# Side-chain swaps in a nanobody against a Streptomyces LuxR-type protein

Target, an HTH luxR-type domain-containing protein from Streptomyces (possibly one domain of it): MAVVVQEHAPDFTALTDREREVLLLLATGEQNRRLARRLGIAERTVRAHTASIVRKLALTSRFEAAIVSHLYADDIRGARG

Starting nanobody: EVQLVESGGGVVQPGGSLRLSCAASGFTSRIKVMYWYRQAAGIERELIASILSSGRTLYVDSVKGRFTISRDNSENTMYLQMNSLRAEDTGLYYCAARTGDRRGGRRVYFRYWGQGTLVTVSS

Folding the sequences together gives this model.
Amino acid sequence: MAVVVQEHAPDFTALTDREREVLLLLATGEQNRRLARRLGIAERTVRAHTASIVRKLALTSRFEAAIVSHLYADDIRGARG
Amino acid sequence: EVQLVESGGGVVQPGGSLRLSCAASGFTSRIKVMYWYRQAAGIERELIASILSSGRTLYVDSVKGRFTISRDNSENTMYLQMNSLRAEDTGLYYCAARTGDRRGGRRVYFRYWGQGTLVTVSS
């Protein structure tokens, strides 16, 4: 079956340090309430960061962002704000 | 270098159940994500569920609570248990996998597709 090669990773330098932190945690699959508790912020703030991440990386959903987090974790950690 | 073969599709009445299988072979140790997609006639393929190499599972809302993705640890086989099936679940179900690799020092990702298994929910 057809193989699709992605030519470039998303630009993780477009994210703030806080957005990269949130993105890394999305791969855990945890609900926003649990993420908010881990990060010490309001649940609405987690939703805002997630929306910003999805927009900045040209993704379609939080579902896709979790997959991107899983696939590119090392690249996300290496990006500097 | 990864081959995916789906099976388990068939005809079932509304409210019924089916279990789909996706057998992976080849360089399966490089698989990072496995997916289930479905495609109804006349529309684009829809991602419905994923299992990450960590074991985490993800579902779209329309199947959450009815479908369960799992993996056989002794085999490179992923399953989709589909319960409480509805006419709207009718379609061609595809398995997909995403791998990571290095080519010339660059990180590349490949996506592999199975050929699909047909699920028909009708009375």

The site centred on a helical target surface bearing Phe63, Ala66, Ile67, His70, Leu71, Tyr72 and Asp75. The nanobody's CDR2 and nearby framework covered the Phe63 end, CDR1 lay over the middle, and CDR3 reached the acidic end.

All structures and binding outcomes here were computed, and none was checked by experiment. Each mutant was compared with the template, the best design up to that point. Numbering is sequential along each chain, not by an antibody scheme, and below, residues belong to the nanobody unless marked as the target's.

## 1. Arg107→Tyr and Tyr109→Phe

Swapping Arg107→Tyr and Tyr109→Phe in CDR3 left predicted affinity about level, and the template stayed. Position 107 traded a salt bridge with target Asp75 for packing against target Tyr72. Position 109 lost its hydrogen bond to the target Leu71 backbone and its packing against target Leu71 and Tyr72. The new aromatic contact may have offset these losses.

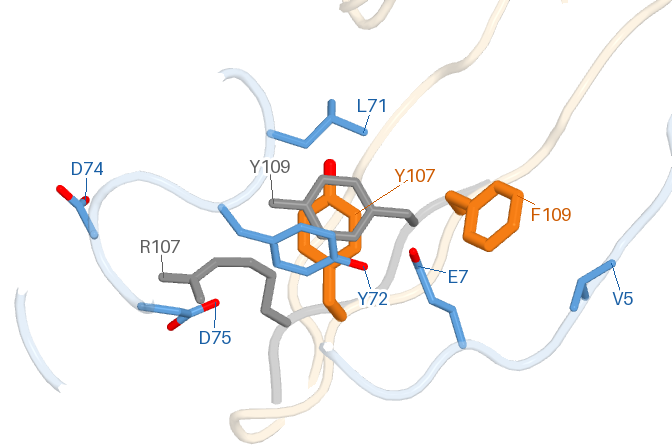
Tyr109→Phe and Arg107→Tyr near target Leu71, Tyr72 and Asp75, with old side chains gray, new ones orange and target residues blue. Only one of the repeated predictions is pictured each time, with dashes for its possible hydrogen bonds; the discussion ignores those that don't recur across predictions.

## 2. Leu58→Phe and Val108→Glu

With Leu58→Phe and Val108→Glu, predicted affinity rose sharply, and this mutant became the template. In CDR2, Phe58 lay against target Phe63 and Ala66 as leucine had, perhaps filling that hydrophobic patch more fully. Val108 had grazed target Val5, whereas Glu108 found no lasting partner. Hydrogen bonds also appeared from Arg98 to target Tyr72 and from Tyr109 to target Asp75, while some other contacts lapsed. Neither swap was tested alone.

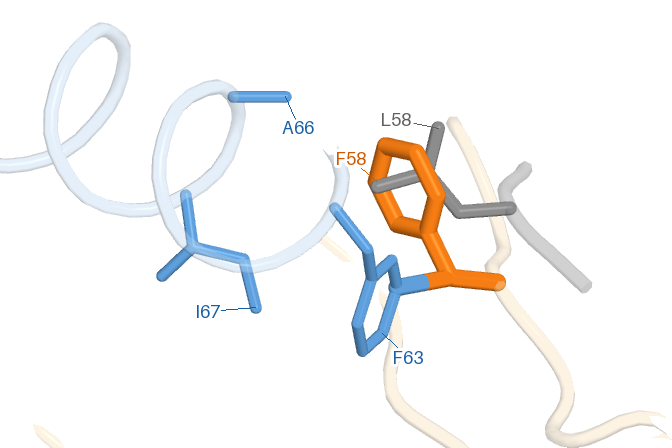
Leu58→Phe beside target Phe63, Ala66 and Ile67.

## 3. Arg56→Thr and Gly100→Arg

The pair Arg56→Thr and Gly100→Arg strengthened the modelled interaction and was carried forward. Thr56 gave up arginine's hydrogen bond to the target Ala27 backbone and most of its contact with target Thr28 and Gly29. In CDR3, where glycine had no steady partner, Arg100 formed a salt bridge with target Asp74. That charge pairing, with added packing by Ser50, Phe58 and Val60, plausibly outweighed the loss.

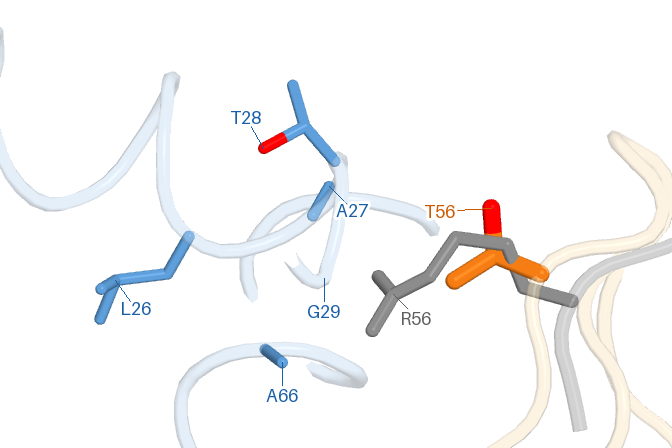
Arg56→Thr near target Ala27, Thr28 and Gly29.

## 4. Leu52→Phe and Tyr109→Trp

Combining Leu52→Phe with Tyr109→Trp made predicted affinity fall steeply. In the template, Leu52 rested against target Ile67 and His70, while Tyr109 contacted target Glu7, Leu71 and Tyr72 and hydrogen-bonded to target Asp75. The mutant could not be placed reliably, so crowding by either larger ring remained a conjecture.

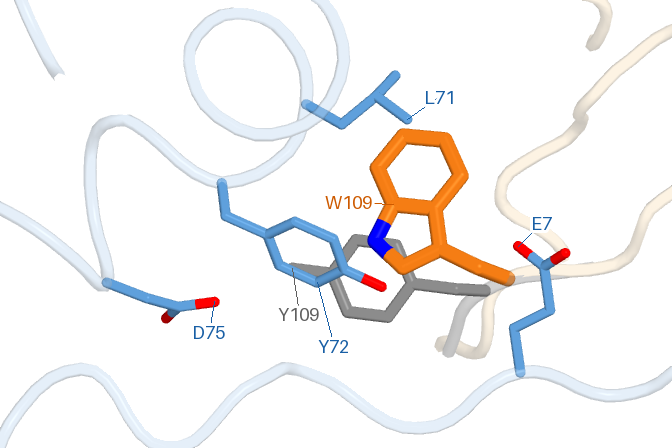
Tyr109→Trp with target Glu7, Leu71, Tyr72 and Asp75.

## 5. Val33→Leu and Tyr109→Leu

The mutant carrying Val33→Leu and Tyr109→Leu was far inferior by the score. No trustworthy complex emerged. Leucine may have been too long where Val33 of CDR1 met target Ile67, and at 109 it lacked the hydroxyl for bonding to target Asp75. Either swap could have been responsible.

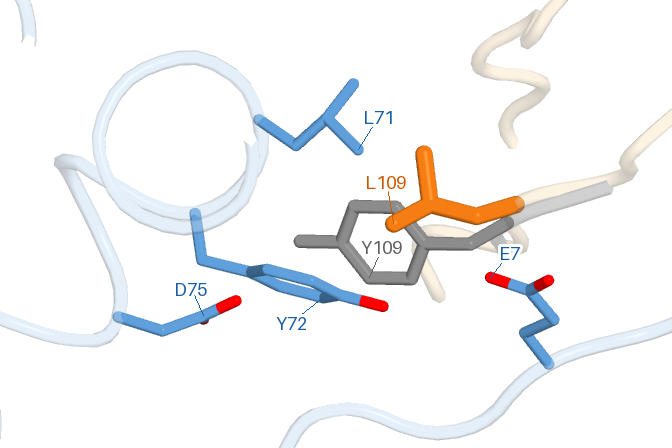
Tyr109→Leu among target Glu7, Leu71, Tyr72 and Asp75.

## 6. Arg111→Phe

On its own, Arg111→Phe in CDR3 was predicted to be very harmful. The main-chain hydrogen bond to target Val5 survived, but the salt bridge and packing with target Glu7 vanished, as did the bond from Arg98 to target Tyr72. A nonpolar ring was probably a poor partner for the glutamate.

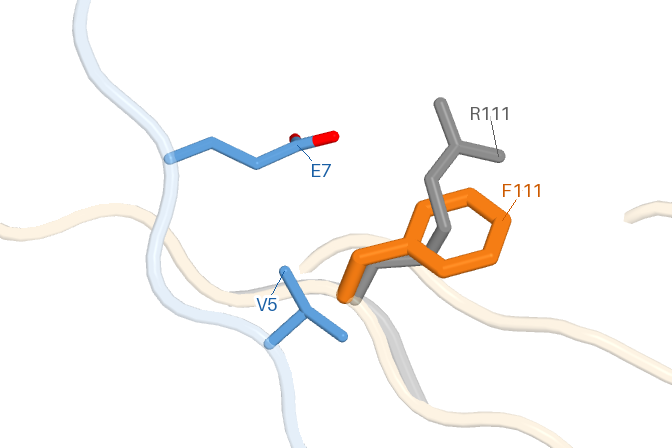
Arg111→Phe beside target Val5 and Glu7.

## 7. Phe110→Tyr

The swap Phe110→Tyr was predicted to be harmless, with no gain to carry forward. Both rings lay against Val4 and Gln6 of the target's N-terminal strand, and the added hydroxyl apparently found nothing useful to do.

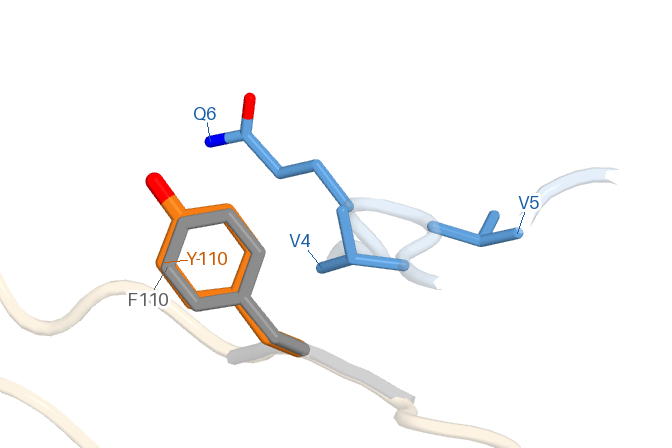
Phe110→Tyr along target Val4, Val5 and Gln6.

## 8. Arg98→Val and Arg107→Lys

After Arg98→Val and Arg107→Lys, predicted affinity hardly moved, and the template was retained. Val98 still touched target Leu71 but lost the salt bridge to target Glu7 and the hydrogen bond to target Tyr72. Lys107 lost the bridge to target Asp75. New contacts from Val33, Ser53 and Tyr109 to target His70 and Leu71 may have compensated.

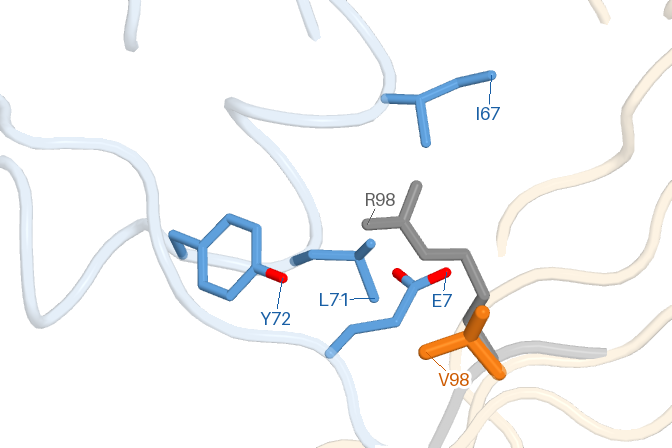
Arg98→Val near target Glu7, Leu71 and Tyr72.

## 9. Phe110→Ile

Introducing Phe110→Ile weakened the modelled interaction. Isoleucine reached target Val4 but not target Gln6. Other CDR3 contacts shifted too, and Arg100 lost its salt bridge with target Asp74. The β-branched side chain may have cost more by disturbing the loop than by shedding a contact of its own.

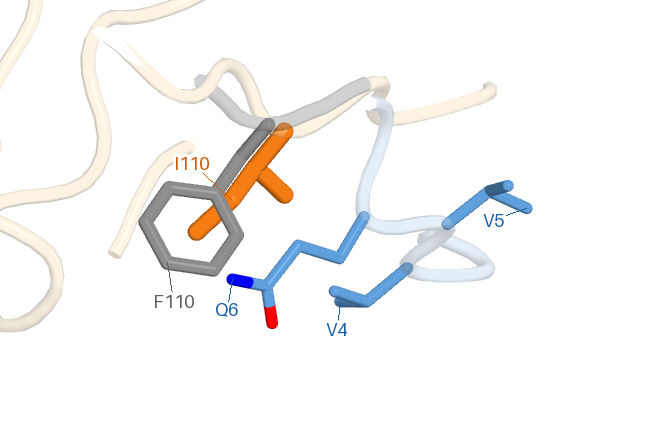
Phe110→Ile against target Val4, Val5 and Gln6.

## 10. Ser50→Leu

With Ser50→Leu in CDR2, predicted affinity decreased. Serine had tucked against target Phe63, whereas leucine met target Ile67. In CDR3, Arg98 lost its bond to target Tyr72 and Arg100 its bridge to target Asp74, suggesting that the extra bulk altered how the nanobody sat.

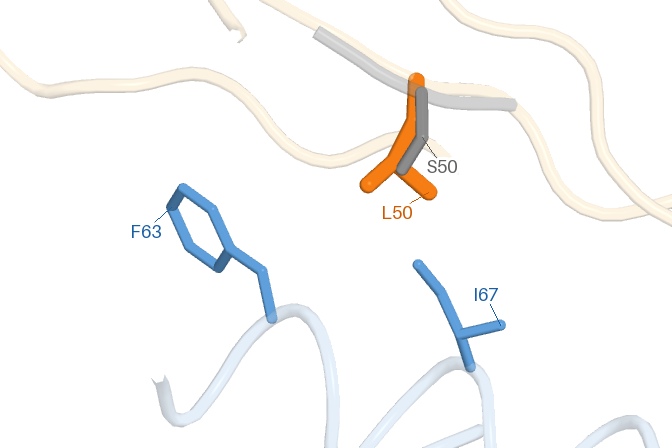
Ser50→Leu beside target Phe63 and Ile67.

## 11. Val33→Trp and Ser54→Glu

Together, Val33→Trp and Ser54→Glu greatly lowered predicted affinity. Val33 had nestled against target Ile67, and Ser54 had only brushed target His70. Tryptophan may not have fitted the valine's space, but without a dependable model of the complex the cause stayed unresolved.

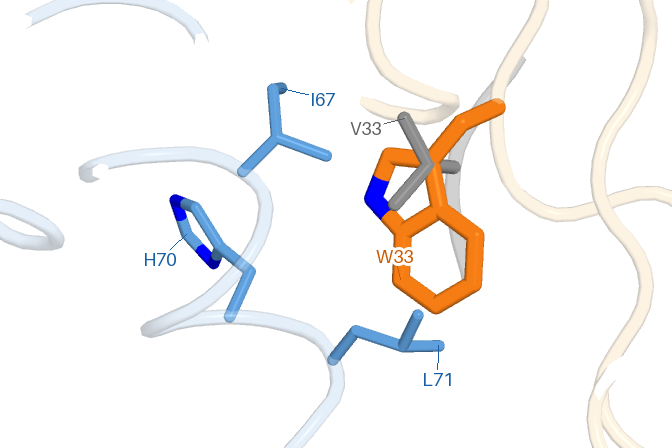
Val33→Trp with target Ile67, His70 and Leu71.

## 12. Arg98→Asn

The single swap Arg98→Asn was superior by the score and entered the template. Asparagine kept the contact with target Leu71, replaced the salt bridge to target Glu7 with a hydrogen bond, and released target Tyr72. Leu52 also gained contact with target Ala27. A compact polar residue seemingly suited this spot better than a long charged one.

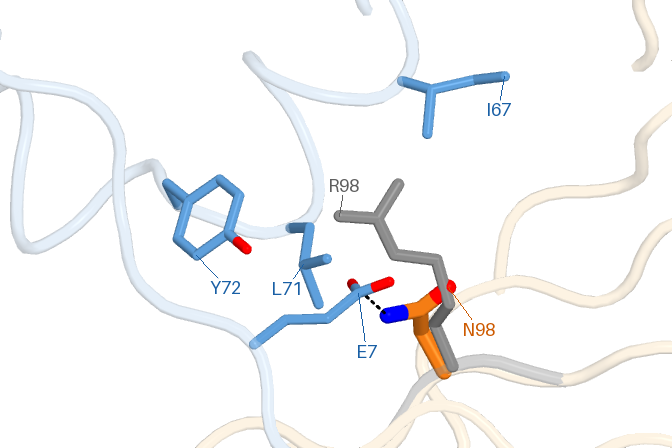
Arg98→Asn among target Glu7, Leu71 and Tyr72.

## 13. Ser53→Thr and Phe58→Arg

Pairing Ser53→Thr with Phe58→Arg made the modelled interaction much weaker. Thr53 kept the hydrogen bond to target His70 and added another through its backbone. Arg58 held target Phe63 but lost target Gly29 and Ala66, and the bridge from Arg111 to target Glu7 broke. Placing a charge on the hydrophobic patch was the likelier cause, though it was not isolated.

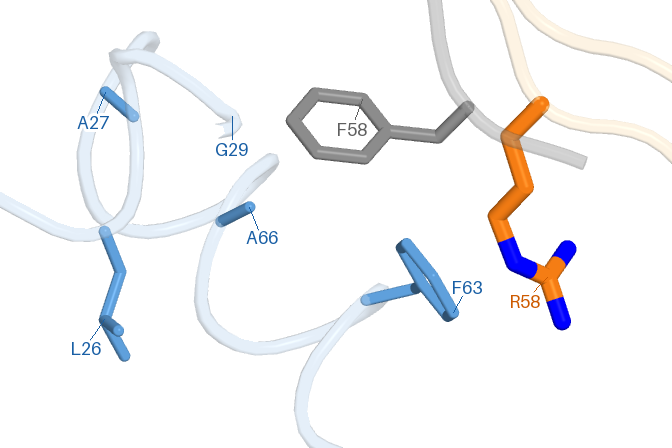
Phe58→Arg near target Gly29, Phe63 and Ala66.

## 14. Asn98→Ser and Tyr112→Asn

The CDR3 swaps Asn98→Ser and Tyr112→Asn were predicted to be harmful. Serine preserved the contacts with target Glu7 and Leu71, but Asn112 scarcely reached target Val4, where the tyrosine had packed. Arg100 and Arg102 also lost their salt bridges to target Asp74. A looser hold on the strand may have unsettled the loop.

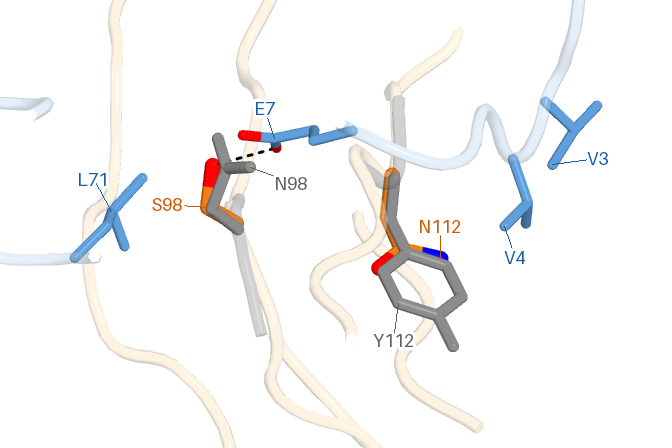
Asn98→Ser and Tyr112→Asn with target Val3, Val4, Glu7 and Leu71.

## 15. Phe58→Met and Phe110→Asp

When Phe58→Met and Phe110→Asp were combined, predicted affinity fell. Met58 retained target Phe63 and Ala66 but lost target Gly29. Asp110 lost target Gln6 and set a carboxylate beside the nonpolar target Val4. Either change could have contributed.

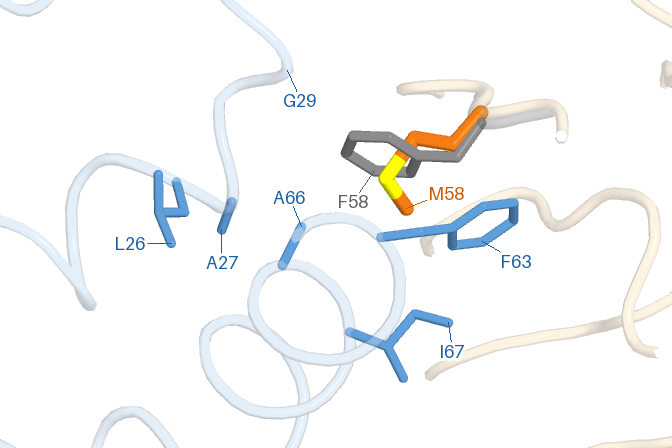
Phe58→Met beside target Gly29, Phe63 and Ala66.

## 16. Leu52→Met and Asn98→Arg

The mutant with Leu52→Met and Asn98→Arg proved inferior by the score. Met52 kept target His70 but exchanged target Ala27 for target Ala66 and Ile67, while Phe58 and Val60 lost some packing. Arg98 regained its former bonds to target Glu7 and Tyr72. Undoing the asparagine swap could account for the decline, leaving methionine's effect uncertain.

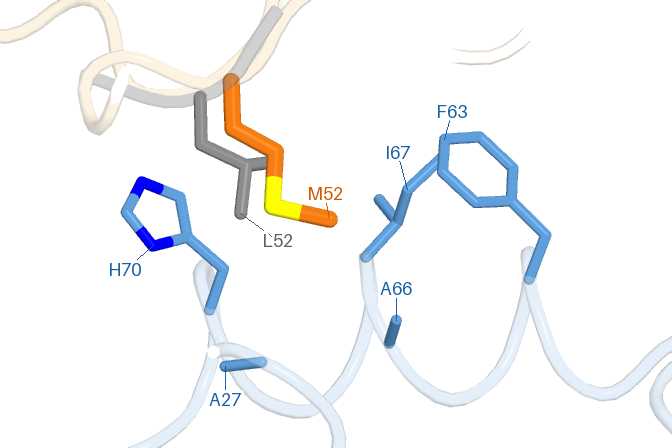
Leu52→Met among target Ala27, Ala66, Ile67 and His70.

## 17. Arg107→Lys and Phe110→Arg

Swapping Arg107→Lys and Phe110→Arg left the modelled interaction essentially unchanged, so the template stood. Lys107 maintained the salt bridge to target Asp75 without packing against target Asp74. Arg110 lost target Gln6 but still lay on target Val4, its long aliphatic stem perhaps standing in for the ring.

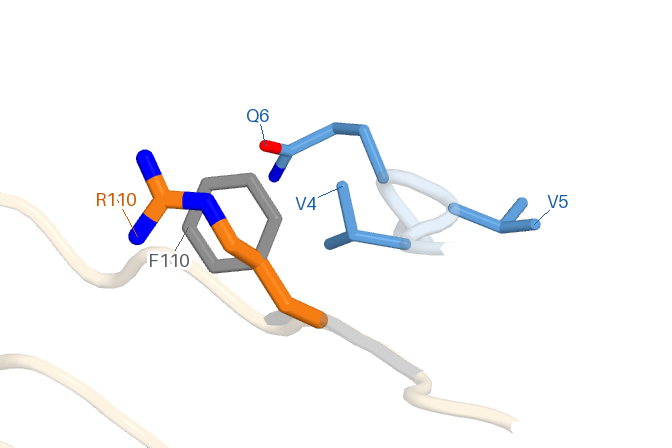
Phe110→Arg along target Val4, Val5 and Gln6.

## 18. Leu52→Ser

By itself, Leu52→Ser caused a large decrease in predicted affinity. Leucine had packed against target Ala27 and His70, and the mutant had no credible docked arrangement. Small, polar serine presumably removed a hydrophobic support from CDR2.

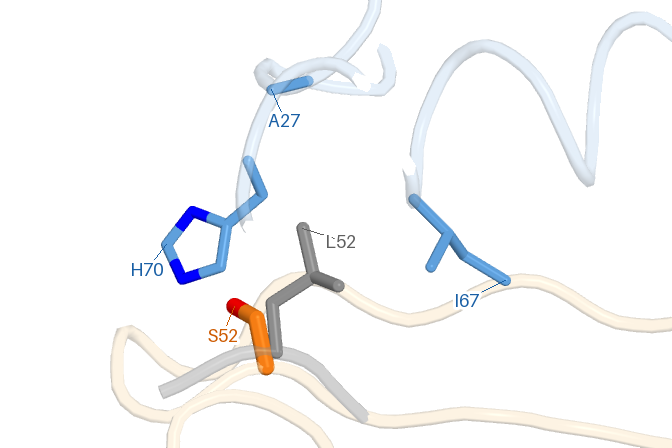
Leu52→Ser laid onto the template's pose, with target Ala27, Ile67 and His70.

## What the predictions favor

The best design was mutant 12, carrying Arg56→Thr, Leu58→Phe, Arg98→Asn, Gly100→Arg and Val108→Glu. Its predicted affinity was far above that of the start, and its interface was modelled with confidence.

Final sequence: EVQLVESGGGVVQPGGSLRLSCAASGFTSRIKVMYWYRQAAGIERELIASILSSGTTFYVDSVKGRFTISRDNSENTMYLQMNSLRAEDTGLYYCAANTRDRRGGRREYFRYWGQGTLVTVSS

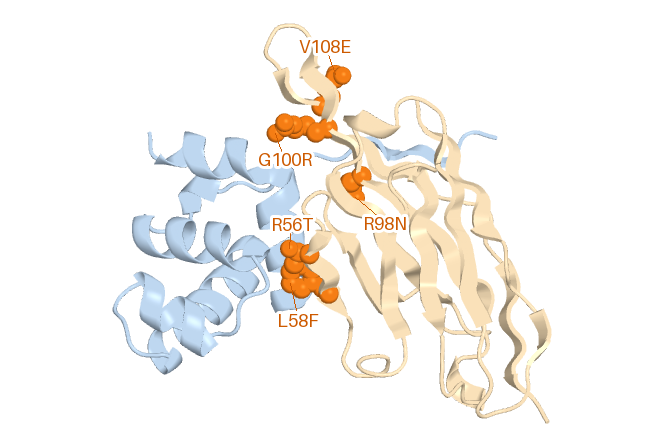
The final complex, with the target pale blue, the nanobody pale orange and side chains that differ from the start as orange spheres.

Over the target's helical face, the predictions favor hydrophobic Leu52 and Phe58, flanked by small Val33 and Ser50. Serine at 52 and leucine at 50 are best avoided. Larger residues at 33 and 52, and nonaromatic replacements for Phe58, were also disfavored, though only in paired swaps.

At the acidic end, they favor arginines at 100 and 102 for target Asp74 and a positive residue at 107 for target Asp75, although that last bridge appeared dispensable. Asparagine suits 98. Tyrosine is the safest choice at 109, where paired swaps tolerated phenylalanine but not tryptophan or leucine.

Along the target's N-terminal segment, Tyr109, Arg111 and Trp113 supply main-chain hydrogen bonds. Here the predictions favor keeping Tyr112 against target Val4, using phenylalanine, tyrosine or possibly arginine rather than isoleucine at 110, and facing target Glu7 with Arg111 instead of a nonpolar ring.